The target was the bacterial UPF0150 protein ssr1258. Its site combined one face of a helix, rich in glutamate and aliphatic residues, with the neighbouring strands and loops. The binder was an antibody Fv, and all structures and binding effects described here were inferred by computation, not observed.

Target sequence: MNKQEFYVLIERDEDGIYIGEVPQLKACYSQGETIDELMQNIREVIELCLEEIELESTSEFIGIQKVVV

Starting Fv: VH: EVQLVQSGAEVKKPGESLKISCKASGYTFTSHLIGWVRQMPGKGLEWMGIINPKRDVIRYSPSFQGQVTISADKSISTAYLQWSSLKASDTAMYYCARIEREHRVIDYWGQGTLVTVSS VL: DIQMTQSPSSLSASVGDRVTITCQASQDIRKNLNWYQQKPGKAPKLLIYDASSLHTGVPSRFSGSGSGTDFTLTISSLQPEDIATYYCQQGFDLTQFTFGQGTKVEIK

Co-folded model of the target and the binder:
């Protein structure tokens, strides 16, 4: 089974709403009142944002690193 | 020039089925999302749902989940909205809408299809 | 869902007047706020996207501003052809767009 893996960057806003953004896709973000709800909603948004049945990557996602300044 | 041309007005009785169409032209049909908007007589605009015609992925507004079916046939660049059993409360103008993904905006609208449901 | 509240519900103004319509979102929607114009008996058409960007062909007397929860559509000098109902719409939630209730603009 071919799987497409996406990463979700999650933040919580001032109203306590979870916002998720998928850096691998243009303008792919969603929200939820809980992380579980966010993950369900972001899955649906990913499906709406995908233009191809199979993603052809021109770059490999390696990770996210925090830097403190 | 982008165009969304909807099927003509319909007069129906309660309990009848209906499928209305929205034919797109002037762009690659699968490059954009398509949505549907209801406008009841004298009322504002109500979002019904959206389809990604490339992947056949559909999301309904909660108010319309189970009430209508949204579909598309990409071989003829056409989106559909259908009811299995119409109610008098389905009397409204229905617009198809092209959604641009990046700005999440309706950049083109169909001309509308008036559906009248009465006994 | 994200509720959109427009003010006023209707207004009447003279040709040449500056007209301001406001739209308030029930939560922060960043700049994902779009404005549509619907003339009587016609389909809506896009005026403004991303809060302040004019759609192609829209007269420069239309402008939009705002971010977060508070947004404004301005017509700098009202013209007779601007008689319409104006709607705001949030695009922040791609799975559930919502519209304001509309603002009817008339010439007095």
């Amino acid at each position: 089974m071919n799987k497409q893996e996406f990463y979700v960057l999650i933040e919580r806003d001032e109203d306590g709403i979870y916002i998720g953004e998928v850096p691998q896709l243009k303008a792919c973000y969603s929200q939820g009142e809980t992380i579980d709800e966010l993950m369900q909603n972001i899955r649906e948004v990913i499906e709406l944002c995908l233009e191809e049945i199979e993603l052809e990557s021109t770059s490999e996602f390696i990770g996210i690193q925090k830097v403190v300044v | 020039e982008v165009q969304l041309v909807q099927s003509g007005a319909e007069v129906k009785k309660p309990g009848e089925s209906l499928k209305i169409s929205c034919k797109a032209s002037g762009y690659t049909f699968t490059s954009h999302l398509i949505g549907w908007v209801r406008q009841m007589p004298g009322k504002g605009l109500e979002w019904m749902g959206i389809i990604n015609p490339k992947r056949d992925v559909i999301r309904y507004s909660p108010s319309f989940q189970g009430q209508v079916t949204i579909s598309a046939d990409k071989s003829i660049s056409t989106a559909y909205l259908q009811w299995s059993s119409l109610k008098a409360s389905d009397t409204a103008m229905y617009y198809c809408a092209r959604i641009e993904r990046e700005h999440r905006v309706i950049d083109y609208w169909g001309q509308g299809t008036l559906v009248t449901v009465s006994s | 869902d994200i509720q959109m509240t427009q003010s006023p519900s209707s207004l009447s103004a003279s040709v040449g007047d500056r007209v301001t319509i406001t739209c308030q979102a029930s939560q922060d929607i960043r700049k994902n706020l779009n404005w549509y114009q619907q003339k009587p008996g016609k389909a809506p058409k896009l005026l403004i996207y991303d809060a302040s960007s004019l759609h192609t062909g829209v007269p420069s007397r239309f402008s939009g501003s705002g971010s977060g929860t508070d947004f404004t559509l301005t017509i700098s000098s009202l013209q007779p052809e601007d008689i319409a109902t104006y709607y705001c719409q949030q695009g922040f939630d791609l799975t559930q767009f919502t519209f304001g209730q509309g603002t009817k603009v008339e010439i007095k």

Numbering runs sequentially along each chain, without an antibody scheme. Binder residues carry HC (heavy chain) or LC (light chain), and unprefixed residues belong to the target. At the start, CDR-H2 lay against the helix around E44, E47 and L48, CDR-H3 reached K26, A27, Y29 and E51, and the light chain covered the strands around Y29 and Q31. Each design was compared with the parent sequence, the best one up to that point.

HC K54→P + HC I106→L had a positive predicted effect and became the parent sequence. In CDR-H2, proline rested against E51 and E52 just as lysine had, while HC 106 in CDR-H3 made no lasting target contact as either residue. The contacts did not explain the gain, though proline may have stiffened the loop.

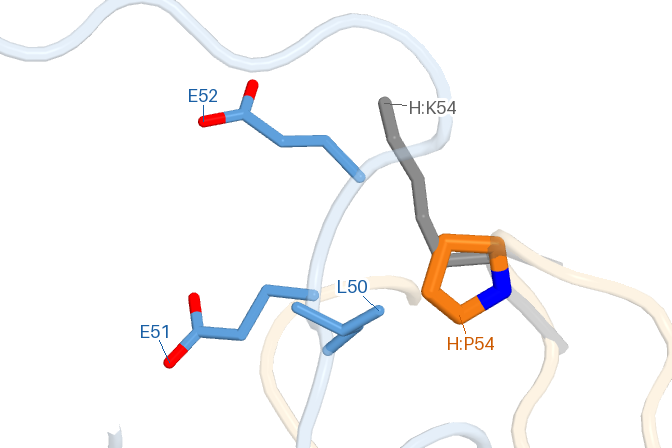
HC K54→P beside L50, E51 and E52, with the old side chain gray, the new one orange and target residues blue. Each close-up shows one of several predicted models, with close polar atoms joined by dashes; the text counts only contacts that most of the models share.

For HC N52→Q + HC V57→R, the predicted effect was strongly negative. In the parent sequence, HC N52 hydrogen-bonded to the backbone of E47, L48 and L50 at the end of the helix, and HC V57 lay against E47 and L48. The variant could not be placed reliably on the target, perhaps because longer side chains crowded this close fit.

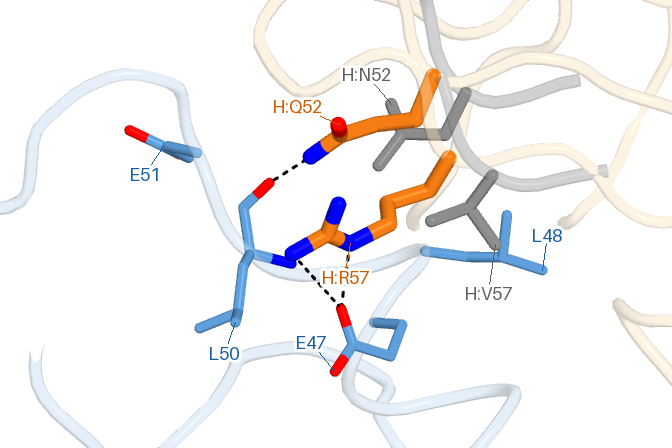
HC N52→Q + HC V57→R near E47, L48, L50 and E51.

HC S31→D + HC N52→Q + LC N32→I gave a negative predicted effect. Glutamine kept the backbone bond to L50 but lost those to E47 and L48, suggesting that its extra methylene misplaced the amide. Isoleucine in CDR-L1 could not replace the hydrogen bond to Y29, and aspartate in CDR-H1 lost serine's faint contact with E51. The salt bridge to E47 passed from HC R55 to HC R59.

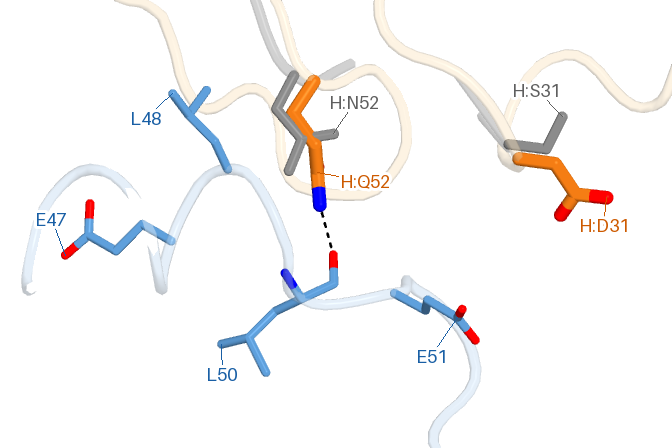
HC N52→Q + HC S31→D with E47, L48, L50 and E51.

The predicted effect of HC S31→K + LC G91→R was negative. Lysine gained a salt bridge to E51, while arginine in CDR-L3 only brushed A27. Although new hydrogen bonds appeared elsewhere, both HC R104 and LC N32 lost their hold on Y29. A bulky residue in place of glycine may have displaced these neighbours.

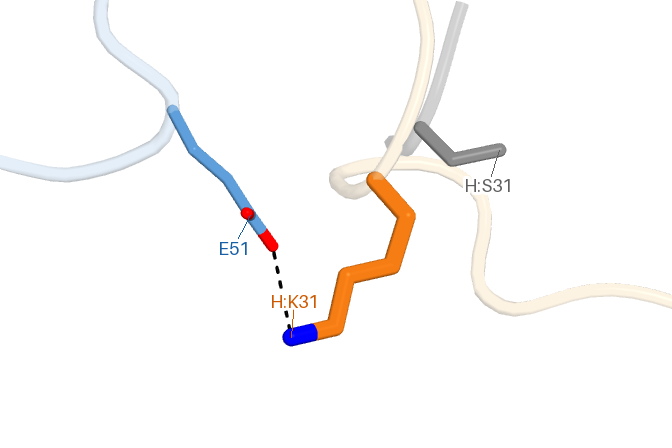
HC S31→K beside E51.

With HC R101→F + HC R104→S, the predicted effect was strongly negative, and no dependable binding arrangement emerged. In CDR-H3, HC R101 had bonded to the L48 backbone and paired with E51, while HC R104 had bonded to the backbone of A27 and Y29 and lain against Y29. Phenylalanine cannot donate such bonds, and serine was probably too short.

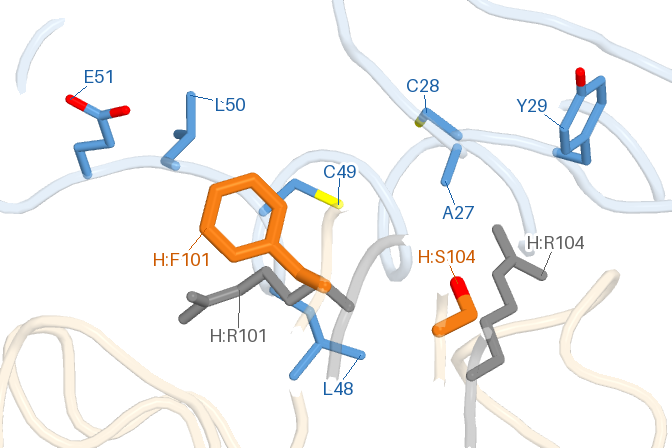
HC R101→F + HC R104→S among A27, C28, Y29 and L48 to E51.

HC V57→S + HC R59→N + LC D93→E produced a positive predicted effect, and all three mutations entered the parent sequence. Where valine had offered only nonpolar contact, serine hydrogen-bonded to the side chain and backbone of E47. Asparagine exchanged a salt bridge with E44 for a hydrogen bond. In CDR-L3, aspartate had scarcely reached Q31, whereas the longer glutamate bonded to S30 and Q31, including the Q31 backbone. Better-placed polar groups plausibly explained the gain, but no mutation could be credited alone.

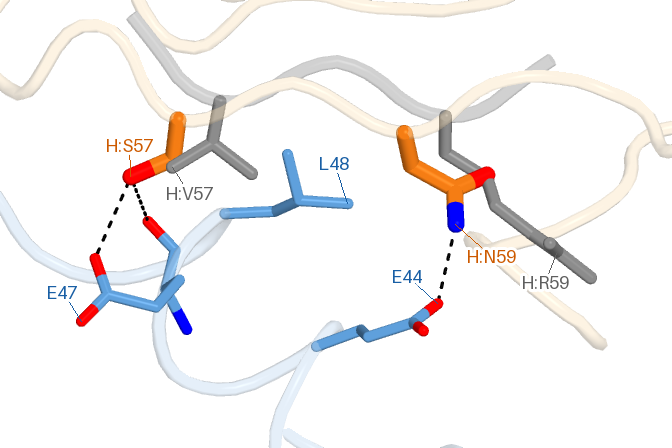
HC V57→S + HC R59→N against E44, E47 and L48.

HC R55→K + LC F92→L was negative in its predicted effect. Lysine kept the charge and the contact with L50, yet lost arginine's salt bridge to E47. In CDR-L3, phenylalanine had covered I19, Y29 and Q31, while leucine only grazed the latter two. The HC E102 salt bridge to K26 also disappeared. Matching charge or hydrophobicity apparently did not make up for a different shape.

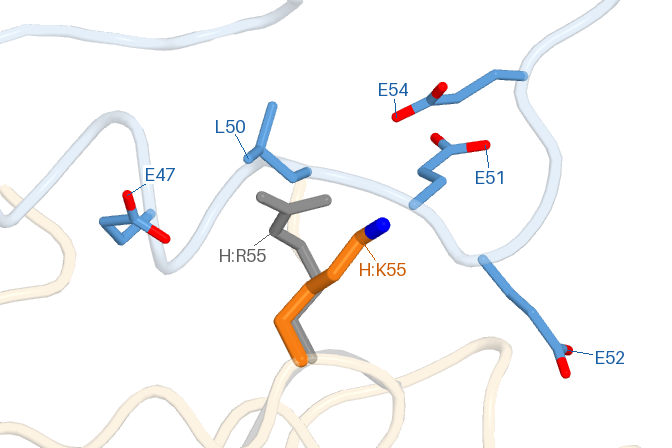
HC R55→K near E47, L50, E51, E52 and E54.

HC L33→W + HC R55→D + HC R104→I had a large negative predicted effect and left the binding position uncertain. Tryptophan added bulk where leucine in CDR-H1 had met L48, aspartate replaced the partner of E47 with a like charge, and isoleucine could not supply the bonds to A27 and Y29. Any of these could have contributed.

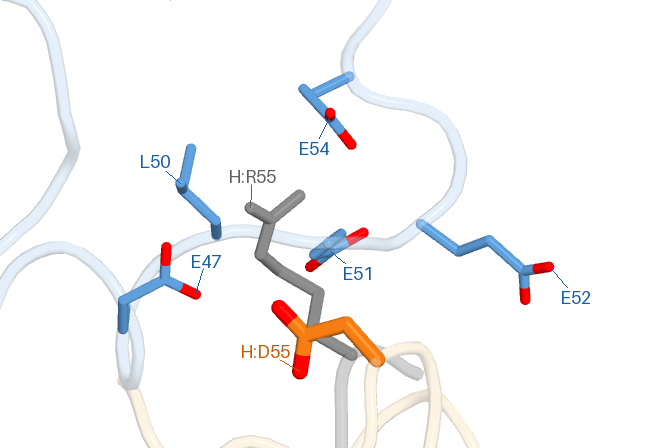
HC R55→D, overlaid on the parent sequence's pose, near E47, L50, E51, E52 and E54.

For HC N52→Y + HC R101→L, the model gave a strongly negative effect. Tyrosine lay against L50 and E51 and bonded to the E52 backbone, abandoning asparagine's backbone bonds. Leucine touched A27 and C49 but lost the bond to L48 and the salt bridge to E51. Carbonyls at a helix end lack partners within the helix, so added nonpolar contact was probably a poor exchange for donors.

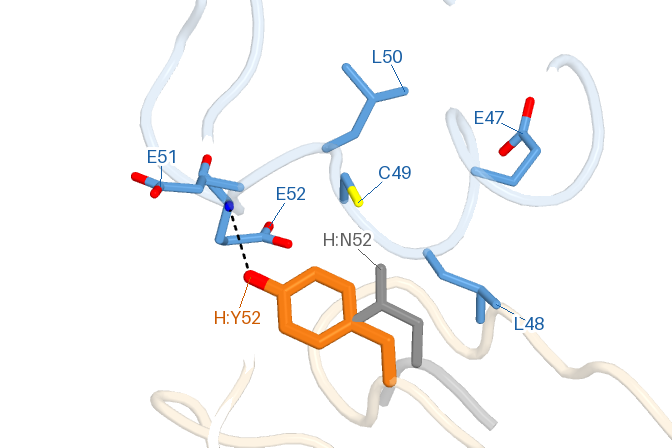
HC N52→Y beside the stretch from E47 to E52.

A negative predicted effect followed HC P54→R + HC R55→H + HC E102→D. Arginine added a bond to the E51 backbone, and aspartate in CDR-H3 preserved the salt bridge to K26. Histidine bonded to the L50 backbone and touched I53, but did not pair with E47. Losing that pairing, or proline's rigidity, may have outweighed the new bonds.

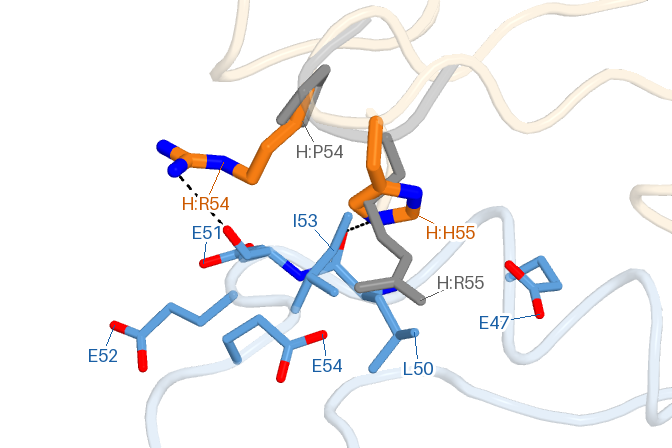
HC R55→H + HC P54→R with E47 and L50 to E54.

HC R101→E + LC F92→V had a strongly negative predicted effect. Glutamate gave up L48 and E51 and made only marginal contact with K26 and A27, as might be expected of an acid replacing a donor beside an acidic patch. Valine retained Q31 but lost I19 and Y29. Elsewhere, HC R55 lost its salt bridge to E47, and LC D28 came close to the like-charged D15.

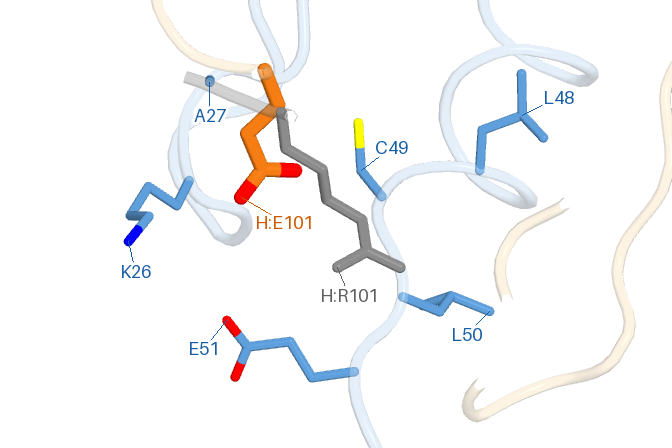
HC R101→E near K26, A27 and L48 to E51.

The predicted effect of HC P54→K + HC S57→Y + HC R104→G was large and negative. Lysine touched E51 but no longer E52. Tyrosine spread over E44, E47 and L48 without serine's hydrogen bonds, and glycine had no persistent contact in place of arginine's bonds to A27 and Y29. LC N32 also released Y29, and LC E93 the Q31 backbone, suggesting a looser hold along the strand.

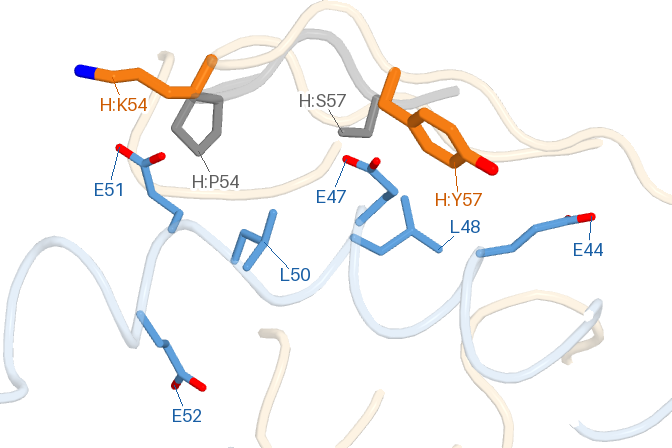
HC S57→Y + HC P54→K near E44, E47, L48, L50, E51 and E52.

HC N59→R + HC R101→T + LC E93→L came out strongly negative in the prediction. Arginine restored the original salt bridge to E44, but threonine only skimmed A27 and C49, leaving the L48 and E51 interactions unreplaced. Leucine touched Q31 without glutamate's bonds to S30 and Q31. The recovered charge pair apparently could not offset these losses.

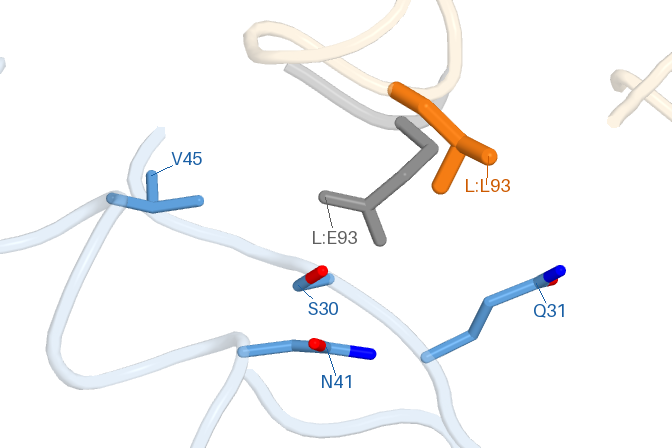
LC E93→L with S30, Q31, N41 and V45.

With HC R55→E + LC E93→D, the predicted effect was negative. HC E55 stayed against L50 but could not pair with the acidic E47. LC D93 fell back to slight contact with S30 and Q31, supporting the idea that this position needed glutamate's reach as well as its carboxylate.

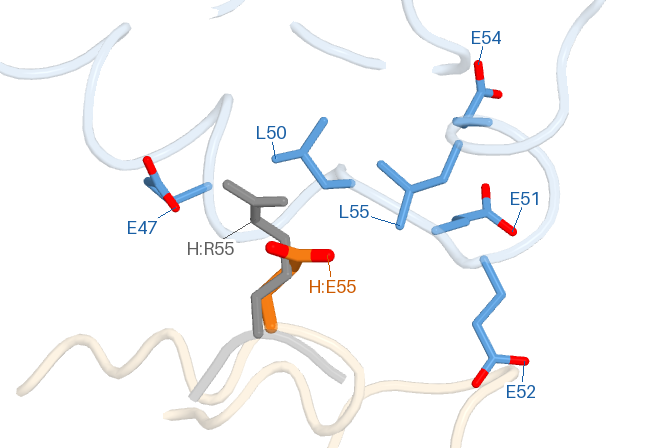
HC R55→E near E47, L50, E51, E52, E54 and L55.

HC R104→L + LC L94→V brought a large negative predicted effect. Leucine touched A27 but made no backbone bonds, and the shorter valine in CDR-L3 kept V45 while losing L48. As in the design carrying HC G104, the light chain lost bonds to Y29 and the Q31 backbone, so HC R104 may have helped position both chains.

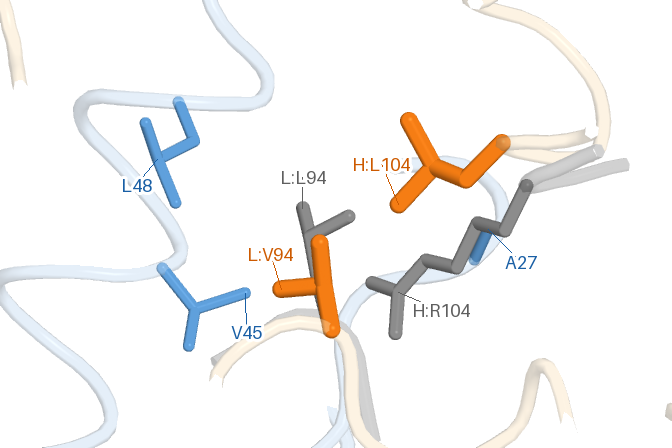
HC R104→L + LC L94→V near A27, V45 and L48, with the old binder overlaid on the new pose.

LC D28→S + LC T95→K had a positive predicted effect and was carried into the parent sequence. In CDR-L3, threonine had hardly reached N41, E44 and V45. Lysine lay along all three, hydrogen-bonded to N41 and formed a salt bridge with E44. Serine in CDR-L1 lightly touched D13 and D15, where aspartate had made no stable contact. Both the added positive charge and the removed negative one plausibly suited this acidic surface.

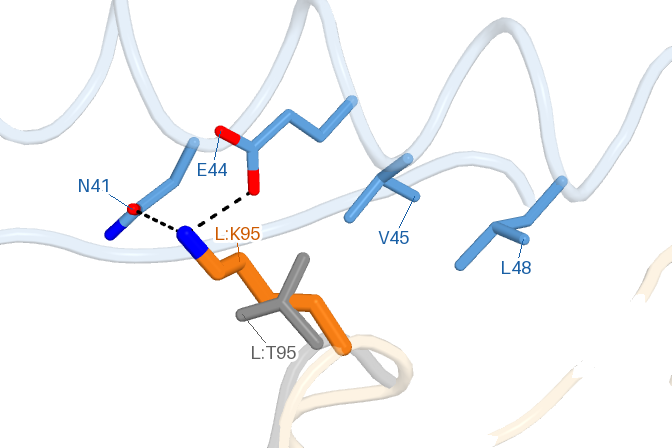
LC T95→K against N41, E44, V45 and L48.

For HC R55→K + HC E102→V + LC S28→A, the predicted effect was strongly negative, with no trustworthy model of the complex. Lysine had already failed to pair with E47 in an earlier design, and valine removed the charge that paired with K26. Alanine altered only a marginal contact with D13 and D15, so the heavy-chain mutations seemed the likelier cause.

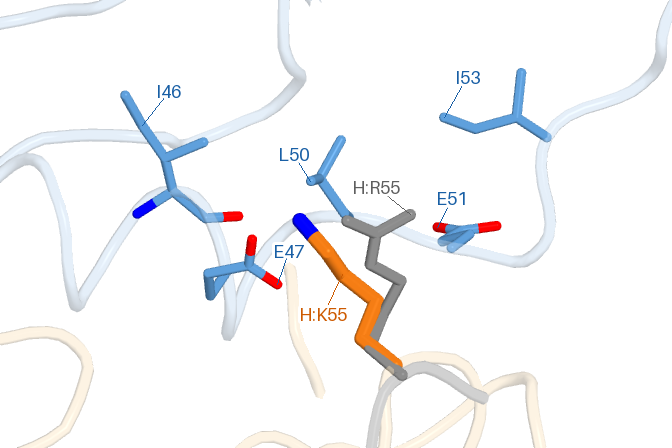
HC R55→K, overlaid on the parent sequence's pose, near I46, E47, L50, E51 and I53.

The best design overall carried HC K54→P + HC V57→S + HC R59→N + HC I106→L + LC D28→S + LC D93→E + LC T95→K. Its predicted binding was far better than that of the starting Fv, and its interface was modelled with confidence.

Final Fv: VH: EVQLVQSGAEVKKPGESLKISCKASGYTFTSHLIGWVRQMPGKGLEWMGIINPPRDSINYSPSFQGQVTISADKSISTAYLQWSSLKASDTAMYYCARIEREHRVLDYWGQGTLVTVSS VL: DIQMTQSPSSLSASVGDRVTITCQASQSIRKNLNWYQQKPGKAPKLLIYDASSLHTGVPSRFSGSGSGTDFTLTISSLQPEDIATYYCQQGFELKQFTFGQGTKVEIK

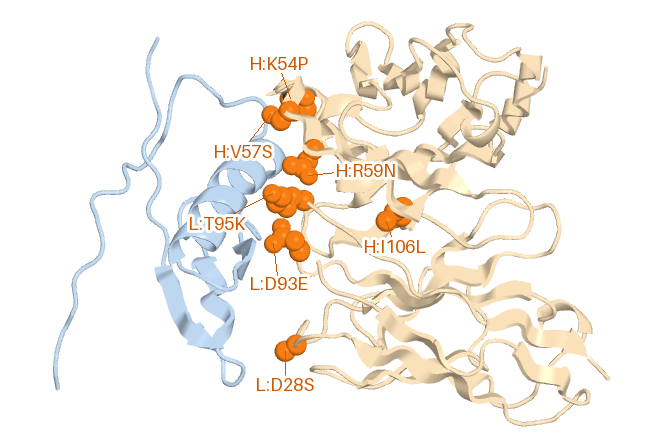
The final complex, with the target pale blue, the binder pale orange and side chains that differ from the start as orange spheres.

Because mutations were always combined, preferences at single positions remained inferences. The predictions favored side chains able to hydrogen-bond to the target's exposed backbone: asparagine at HC 52 and arginine at HC 101 for the end of the helix, and arginine at HC 104 for A27 and Y29. Every design replacing either arginine had a strongly negative predicted effect. They also favored complementary charge, with HC R55 facing E47, HC R101 facing E51, LC K95 facing E44 and HC E102 facing K26.

Polar groups of the appropriate length completed the network: HC S57 at E47, HC N59 at E44, LC N32 at Y29 and LC E93 at S30 and Q31. Hydrophobic side chains suited L48 and V45, covered between them by HC L33, HC I50 and LC L94, and the I19 and Y29 patch under LC F92. The predictions argued against trading hydrogen-bond donors for nonpolar groups, placing acids near the target's glutamates, adding bulk at HC 52, HC 57 or LC 91, and shrinking LC 92, LC 93 or LC 94.